The starting design is a nanobody that lies across the strands of its target, a WYL domain-containing protein from Halalkalibacter, touching it with all three CDR loops and part of the framework.

Target sequence: MEILLKRSVNSALKLEMIYQANDGCISQRVITVRSYNEQHLIAYCHVRKQKRMFRRDSVLSLSKYDLRDSSRMVN

Starting nanobody: EVQLVESGGGLVQAGGSLRLFCAASGFTVRNFNMAWLRQAPGKRREWVALILRDGSLLYADSVKDRFTISRDNAKNTVSLQMNSLKPEDTAIYFCARLAIDLPALWGQGTQVTVSS

A model of the two together, with the target as the first chain:
Amino acid sequence: MEILLKRSVNSALKLEMIYQANDGCISQRVITVRSYNEQHLIAYCHVRKQKRMFRRDSVLSLSKYDLRDSSRMVN
Amino acid sequence: EVQLVESGGGLVQAGGSLRLFCAASGFTVRNFNMAWLRQAPGKRREWVALILRDGSLLYADSVKDRFTISRDNAKNTVSLQMNSLKPEDTAIYFCARLAIDLPALWGQGTQVTVSS
Repeated sequence: MEILLKRSVNSALKLEMIYQANDGCISQRVITVRSYNEQHLIAYCHVRKQKRMFRRDSVLSLSKYDLRDSSRMVN
Repeated sequence: EVQLVESGGGLVQAGGSLRLFCAASGFTVRNFNMAWLRQAPGKRREWVALILRDGSLLYADSVKDRFTISRDNAKNTVSLQMNSLKPEDTAIYFCARLAIDLPALWGQGTQVTVSS
């Protein structure tokens, strides 16, 4: 996780994040990390076009975003 | 039209095993990140296991080394093998399909009850 966070902050690398919020909602997002510490990250959500803070302990998966993936093809 | 149906739940004694199945219709499971989650009475729904499009597997710490998620692309199903079951594993188990910036698609769930 740490290597991807650092690369996203330093080079605007887009990441795919799977996240579970406190209410149990699970989401998959395309983000660029603006900043992070040991407990939180602040990221720009590309589809929603807004920044949001995320708890690091609630990140289930973080990987490099690959435009060839078809996960946006839904329903 | 687009649907997930979980099955394989039941009553089992502590230490036992169950295998859950998730049948998908209206989409191809291989194209999506898929998850199992569970909800015990009075608790929020919590993640259990993930199978990513690239085949990577991820597990919650509470089930690591006891549960195995797998995918059968020919049958268009996702499975959860649950071994060494504990009473704390008692919950409704849900299969989920994830998609970028969309609400997760859920099945109706299958009940797993582990007696001591």

Numbering is sequential along each chain, and residues are the binder's unless marked as the target's. N33 hydrogen-bonds to target E16 and Q28, R53 forms a salt bridge with target E16, and L98 rests on target I18, I26 and Q28. All structures and binding effects here are a prediction model's presumably reasonable guesses, not measurements. Each variant is made from the template, meaning the best design so far.

## Variant 1: A104W

Q: A104, in CDR3, only grazes target I26. What does tryptophan do here?

A: It is predicted to improve binding, and this variant becomes the template. W104 packs against target I26, its broad ring probably covering hydrophobic surface that alanine leaves exposed. Elsewhere, R44 gains a salt bridge with target D23 and W47 settles against target Q20 and I26, while a few other contacts lapse.

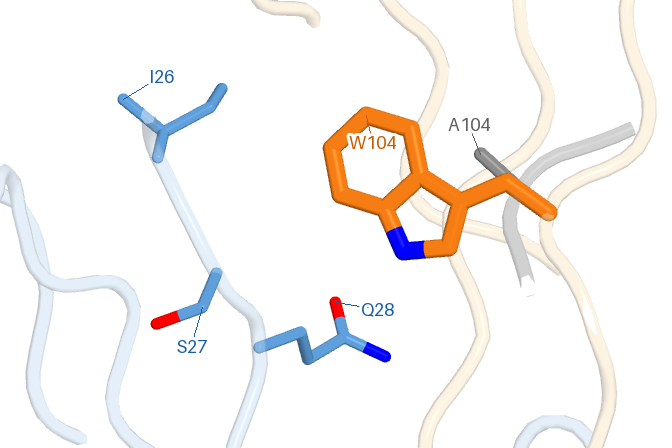
A104W beside target I26, S27 and Q28, with the old binder laid onto the new pose (old side chain gray, new one orange, target residues blue). These views use one predicted model apiece and draw its polar contacts as dashes; some don't hold up in repeat predictions, and the text doesn't count them.

## Variant 2: L98N

Q: In the template, L98 of CDR3 leans on target Q28. How does asparagine compare?

A: It comes out far behind in the prediction. No reliable pose emerges, but since asparagine is close to leucine in size, the loss of nonpolar character is a plausible cause.

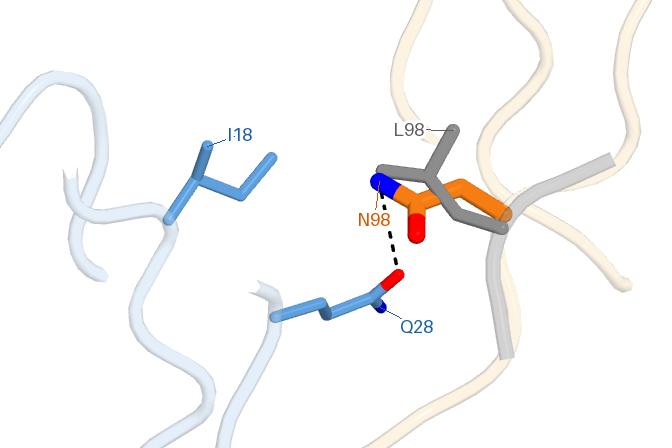
L98N with target I18 and Q28.

## Variant 3: N33S+L98F+I100L+D101Y

Q: N33 hydrogen-bonds to target E16 and Q28, L98 touches target Q28, I100 meets target Q28 and V30, and D101 lies against target V47. What if all four change?

A: The variant underperforms heavily in silico and cannot be placed on the target with confidence. Three replacements surround target Q28 and may spoil the fit there, though none can be singled out.

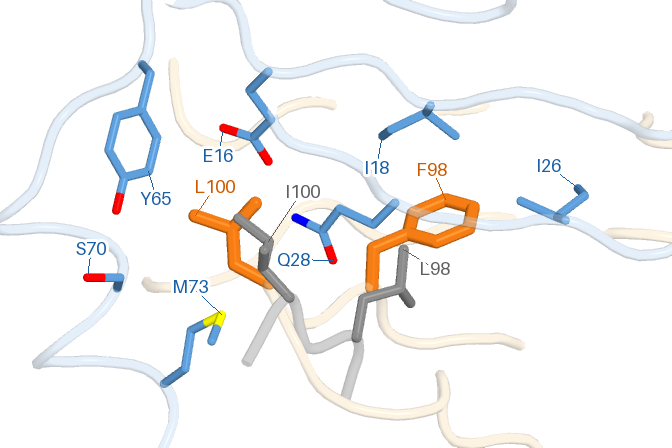
I100L and L98F among target residues including E16, I18, I26 and Q28.

## Variant 4: A99V

Q: A99, in CDR3, brushes target Q28 and S71. What follows from a valine?

A: It is predicted to weaken binding. V99 reaches target V74, but R53 now sits against target R72. Repulsion between these two positive charges may outweigh the added packing.

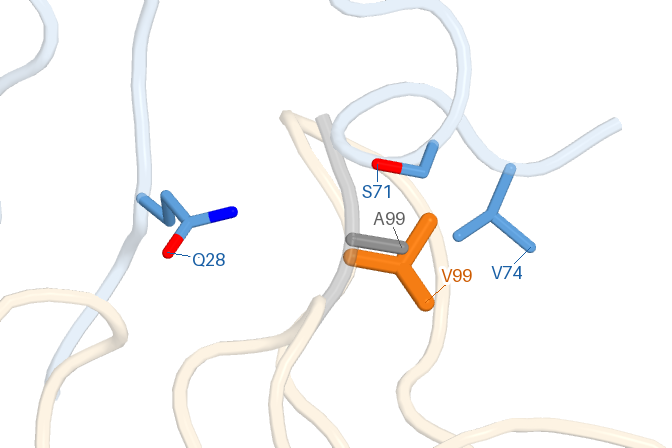
A99V with target Q28, S71 and V74.

## Variant 5: L50Y

Q: L50, in CDR2, rests on target I26. How does tyrosine fare in its place?

A: It is far inferior by the score, and the model finds no dependable pose. The larger, hydroxyl-tipped ring may not fit where leucine meets an aliphatic surface.

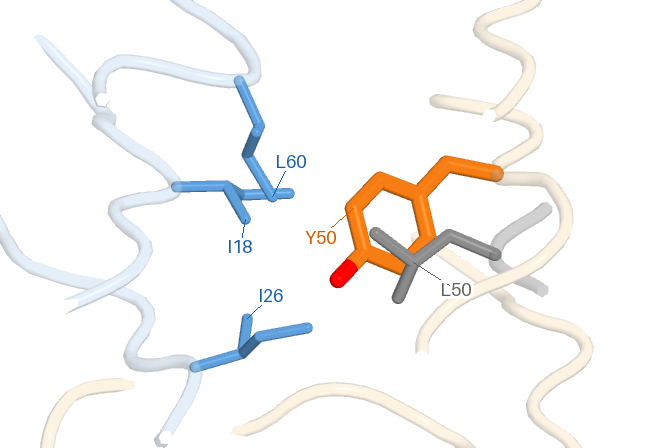
L50Y with target I18, I26 and L60.

## Variant 6: L102R

Q: L102, in CDR3, has no lasting contact in the template. What does arginine bring?

A: The prediction is about level, so the template stays. R102 lies against target V74 and R97 gains a hydrogen bond to target N75. Both partners are at the target's chain end, where contacts may be worth little.

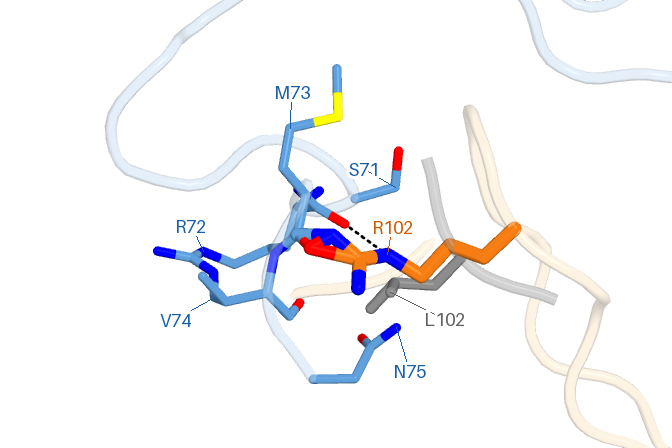
L102R beside the target stretch from S71 to N75.

## Variant 7: N31Q+F32A+L98R+I100L

Q: N31 skims target D69, F32 touches target S71, L98 meets target Q28, and I100 rests on target Q28 and V30. What comes of replacing them together?

A: The combination is predicted to impair binding severely, and its pose is uncertain. A long, charged arginine in leucine's place at 98 is a reasonable suspect, but its effect is not isolated.

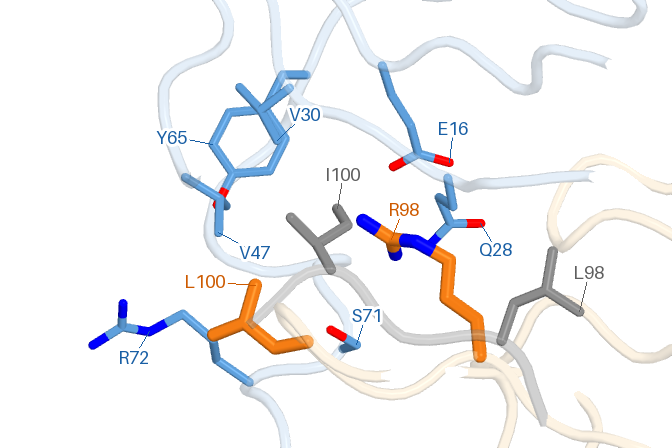
I100L and L98R, laid onto the earlier design's pose, near target residues including E16, Q28 and V30.

## Variant 8: F32Y

Q: F32, in CDR1, sits against target S71. Does adding a hydroxyl to its ring matter?

A: The variant roughly ties in silico and is not kept. Y32 holds no steady contact, which suggests that the packing between position 32 and target S71 contributes little.

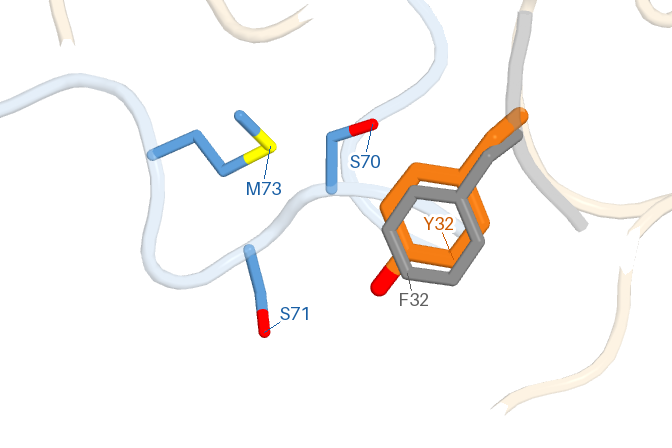
F32Y with target S70, S71 and M73.

## Variant 9: L98F

Q: L98 contacts target Q28. What happens when phenylalanine is the only replacement?

A: Predicted binding weakens sharply. F98 touches target I18, I26 and Q28, while W47 loses target Q20 and F32 moves from target S71 to R72. The ring may be wedging its neighbors out of position. Together with L98N, this suggests a site sensitive to both shape and polarity.

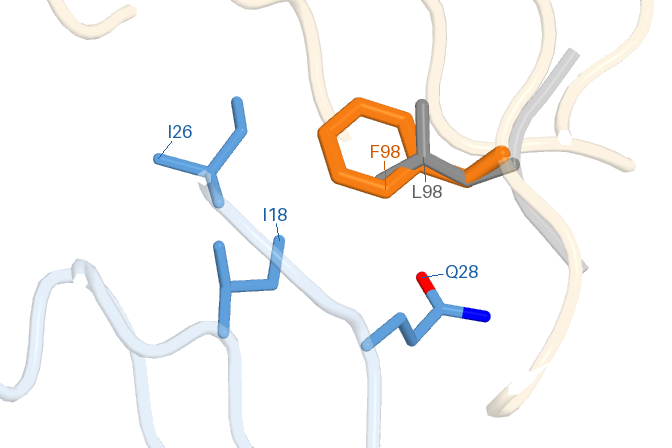
L98F with target I18, I26 and Q28.

## Variant 10: F32L

Q: The ring of F32 meets target S71. What if leucine takes its place?

A: By the score, little changes, and the template keeps F32. L32 also touches target S71, so this position seems not to need an aromatic ring.

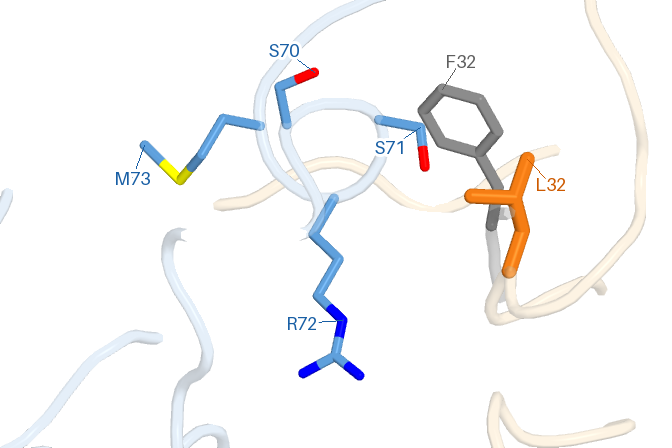
F32L beside the target stretch from S70 to M73.

## Variant 11: I100T

Q: I100, in CDR3, lies on target Q28 and V30. How does threonine do there?

A: It outperforms isoleucine in silico and joins W104 in the template. T100 hydrogen-bonds to target Q28 and packs against target R29 and V30, although F32 loses target S71 and W47 loses target Q20. Threonine keeps the branched shape, and its hydroxyl likely suits the glutamine amide better than a hydrocarbon does.

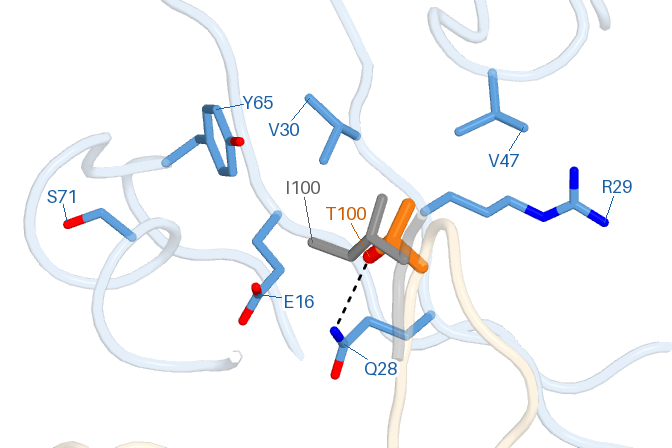
I100T among target residues including Q28, R29 and V30.

## Variant 12: N33S+T100I+L102E+W104A

Q: N33 hydrogen-bonds to target E16 and Q28, T100 engages target Q28, R29 and V30, L102 has no stable partner, and W104 covers target I26. What do these four replacements do?

A: The variant falls far behind in the prediction. The pose shifts: I100 touches target E16, Q28, V30 and Y65, but S33 and E102 make only glancing contacts, and A104, W47 and L50 all lose hold of target I26. Undoing two earlier gains and removing N33's hydrogen bonds probably add up.

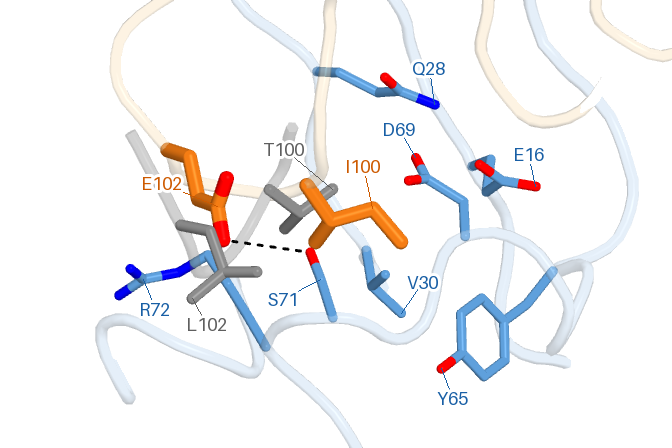
T100I and L102E among target residues including Q28, V30, Y65 and R72.

## Variant 13: R30S+T100I+L102E+W104A

Q: R30 and L102 lack steady contacts, T100 engages target Q28, R29 and V30, and W104 rests on target I26. How does this set fare, with N33 left in place?

A: It is predicted to impair binding greatly. In a shifted pose, I100 gains backbone hydrogen bonds to target S71 and R72, but A104 only grazes target I26, and W47 and L50 lose it. S30 has no steady partner. The three replacements shared with the previous variant are the likely cause, although their separate effects are unresolved.

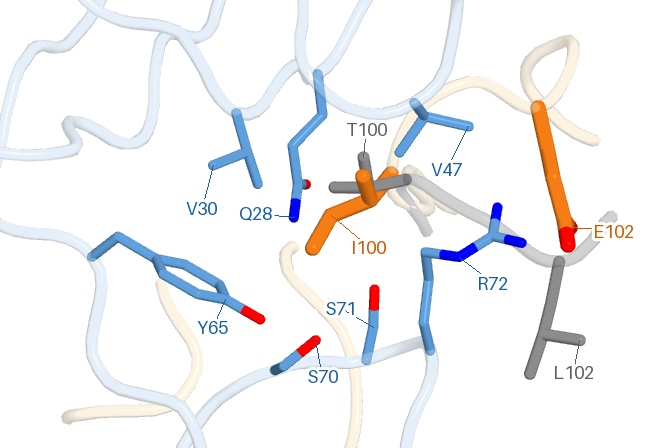
T100I and L102E among target residues including Q28, V30, S71 and R72.

## Variant 14: F32Y+L58I+D101G+L102R

Q: F32 now touches target M73, L58 of CDR2 rests on target L60, D101 skims target V47, and L102 has no regular partner. What is the result of changing all four?

A: The set is predicted to strengthen binding, and all four enter the template. R102 lies against target S71 and hydrogen-bonds to its backbone. I58 and G101 keep their predecessors' contacts, and Y32 has no steady one. W47 regains target Q20, and T100 adds packing against target Q28. F32Y and L102R were each neutral on an earlier template, so glycine's flexibility may help the loop settle, but no single replacement can take the credit.

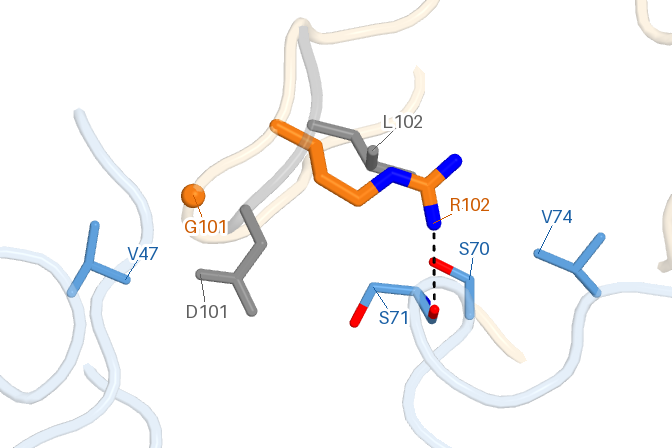
L102R and D101G with target V47, S70, S71 and V74.

## Variant 15: L52Y

Q: L52, in CDR2, lightly touches target I18 and S61. What does tyrosine do there?

A: It underperforms by a wide margin in silico, with no trustworthy pose. Crowding is possible, but leucine's sparse contacts do not explain so large a drop.

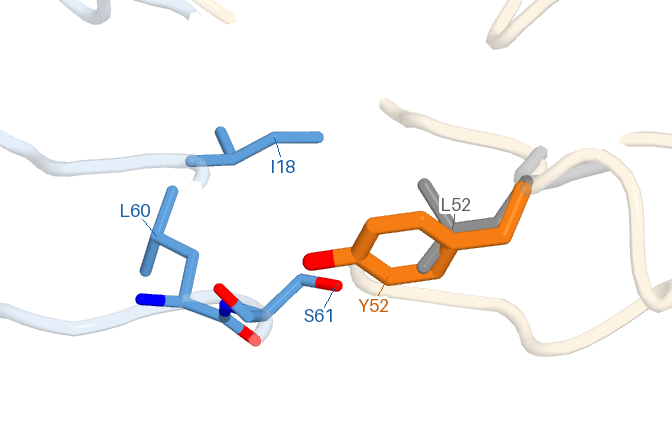
L52Y, laid onto the earlier design's pose, with target I18, L60 and S61.

## Variant 16: N33F

Q: N33, in CDR1, hydrogen-bonds to target E16 and Q28 and touches target I18. How does phenylalanine compare?

A: By the score it is far inferior, and the template stands. F33 touches the same three residues but cannot make the hydrogen bonds, which probably leaves polar target groups unsatisfied. L50 and L98 also lose target I18, while R102 gains target V74.

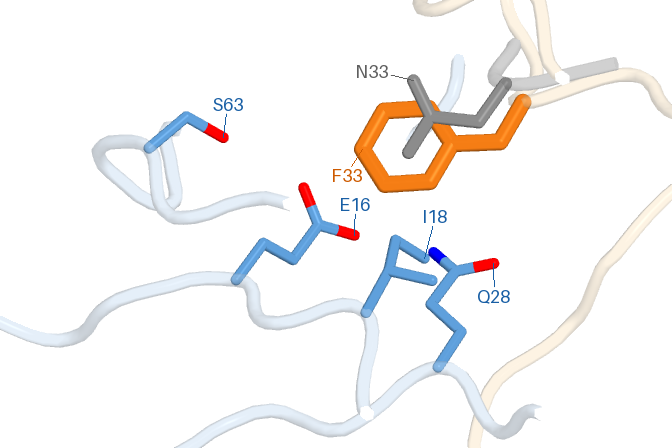
N33F with target E16, I18, Q28 and S63.

## The resulting design and its lessons

The best design overall is variant 14, which carries F32Y+L58I+I100T+D101G+L102R+A104W. It comes out far ahead of the start in the prediction, with a confidently modelled interface.

Its sequence: EVQLVESGGGLVQAGGSLRLFCAASGFTVRNYNMAWLRQAPGKRREWVALILRDGSLIYADSVKDRFTISRDNAKNTVSLQMNSLKPEDTAIYFCARLATGRPWLWGQGTQVTVSS

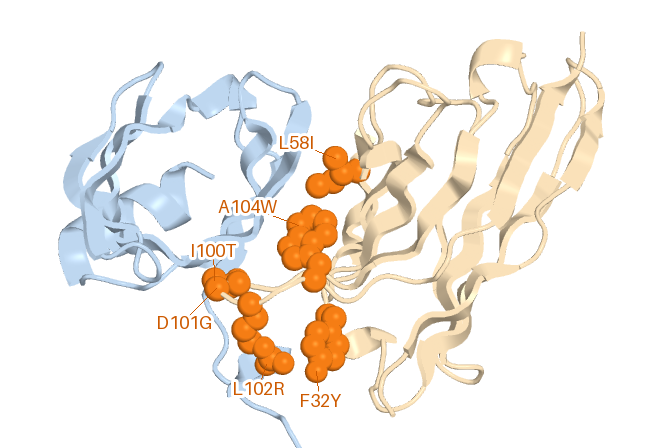
The whole final complex, with the target pale blue, the binder pale orange and side chains that differ from the start as orange spheres.

The predictions favor a binder that matches both the polar and the hydrophobic side chains on the target's strands. For target Q28, they favor compact hydrogen-bonding partners, N33 and T100, with N33 also reaching target E16. Over target I18 and I26, they favor nonpolar cover: leucines at 50 and 98, and a broad tryptophan at 104. W47 and I58 extend that cover to target L60, while R44 and R53 form salt bridges with target D23 and E16, though none of these four is tested alone.

Toward the target's tail there is more freedom. Position 32 accepts tyrosine or leucine, and arginine at 102 is neutral alone but belongs to a favorable combination that includes G101.

The predictions argue against aromatic replacements at 33, 50, 52 and 98, against a polar residue such as asparagine at 98, and, less strongly, against enlarging A99 to valine. They also disfavor combinations that give up T100's hydrogen bond and uncover target I26.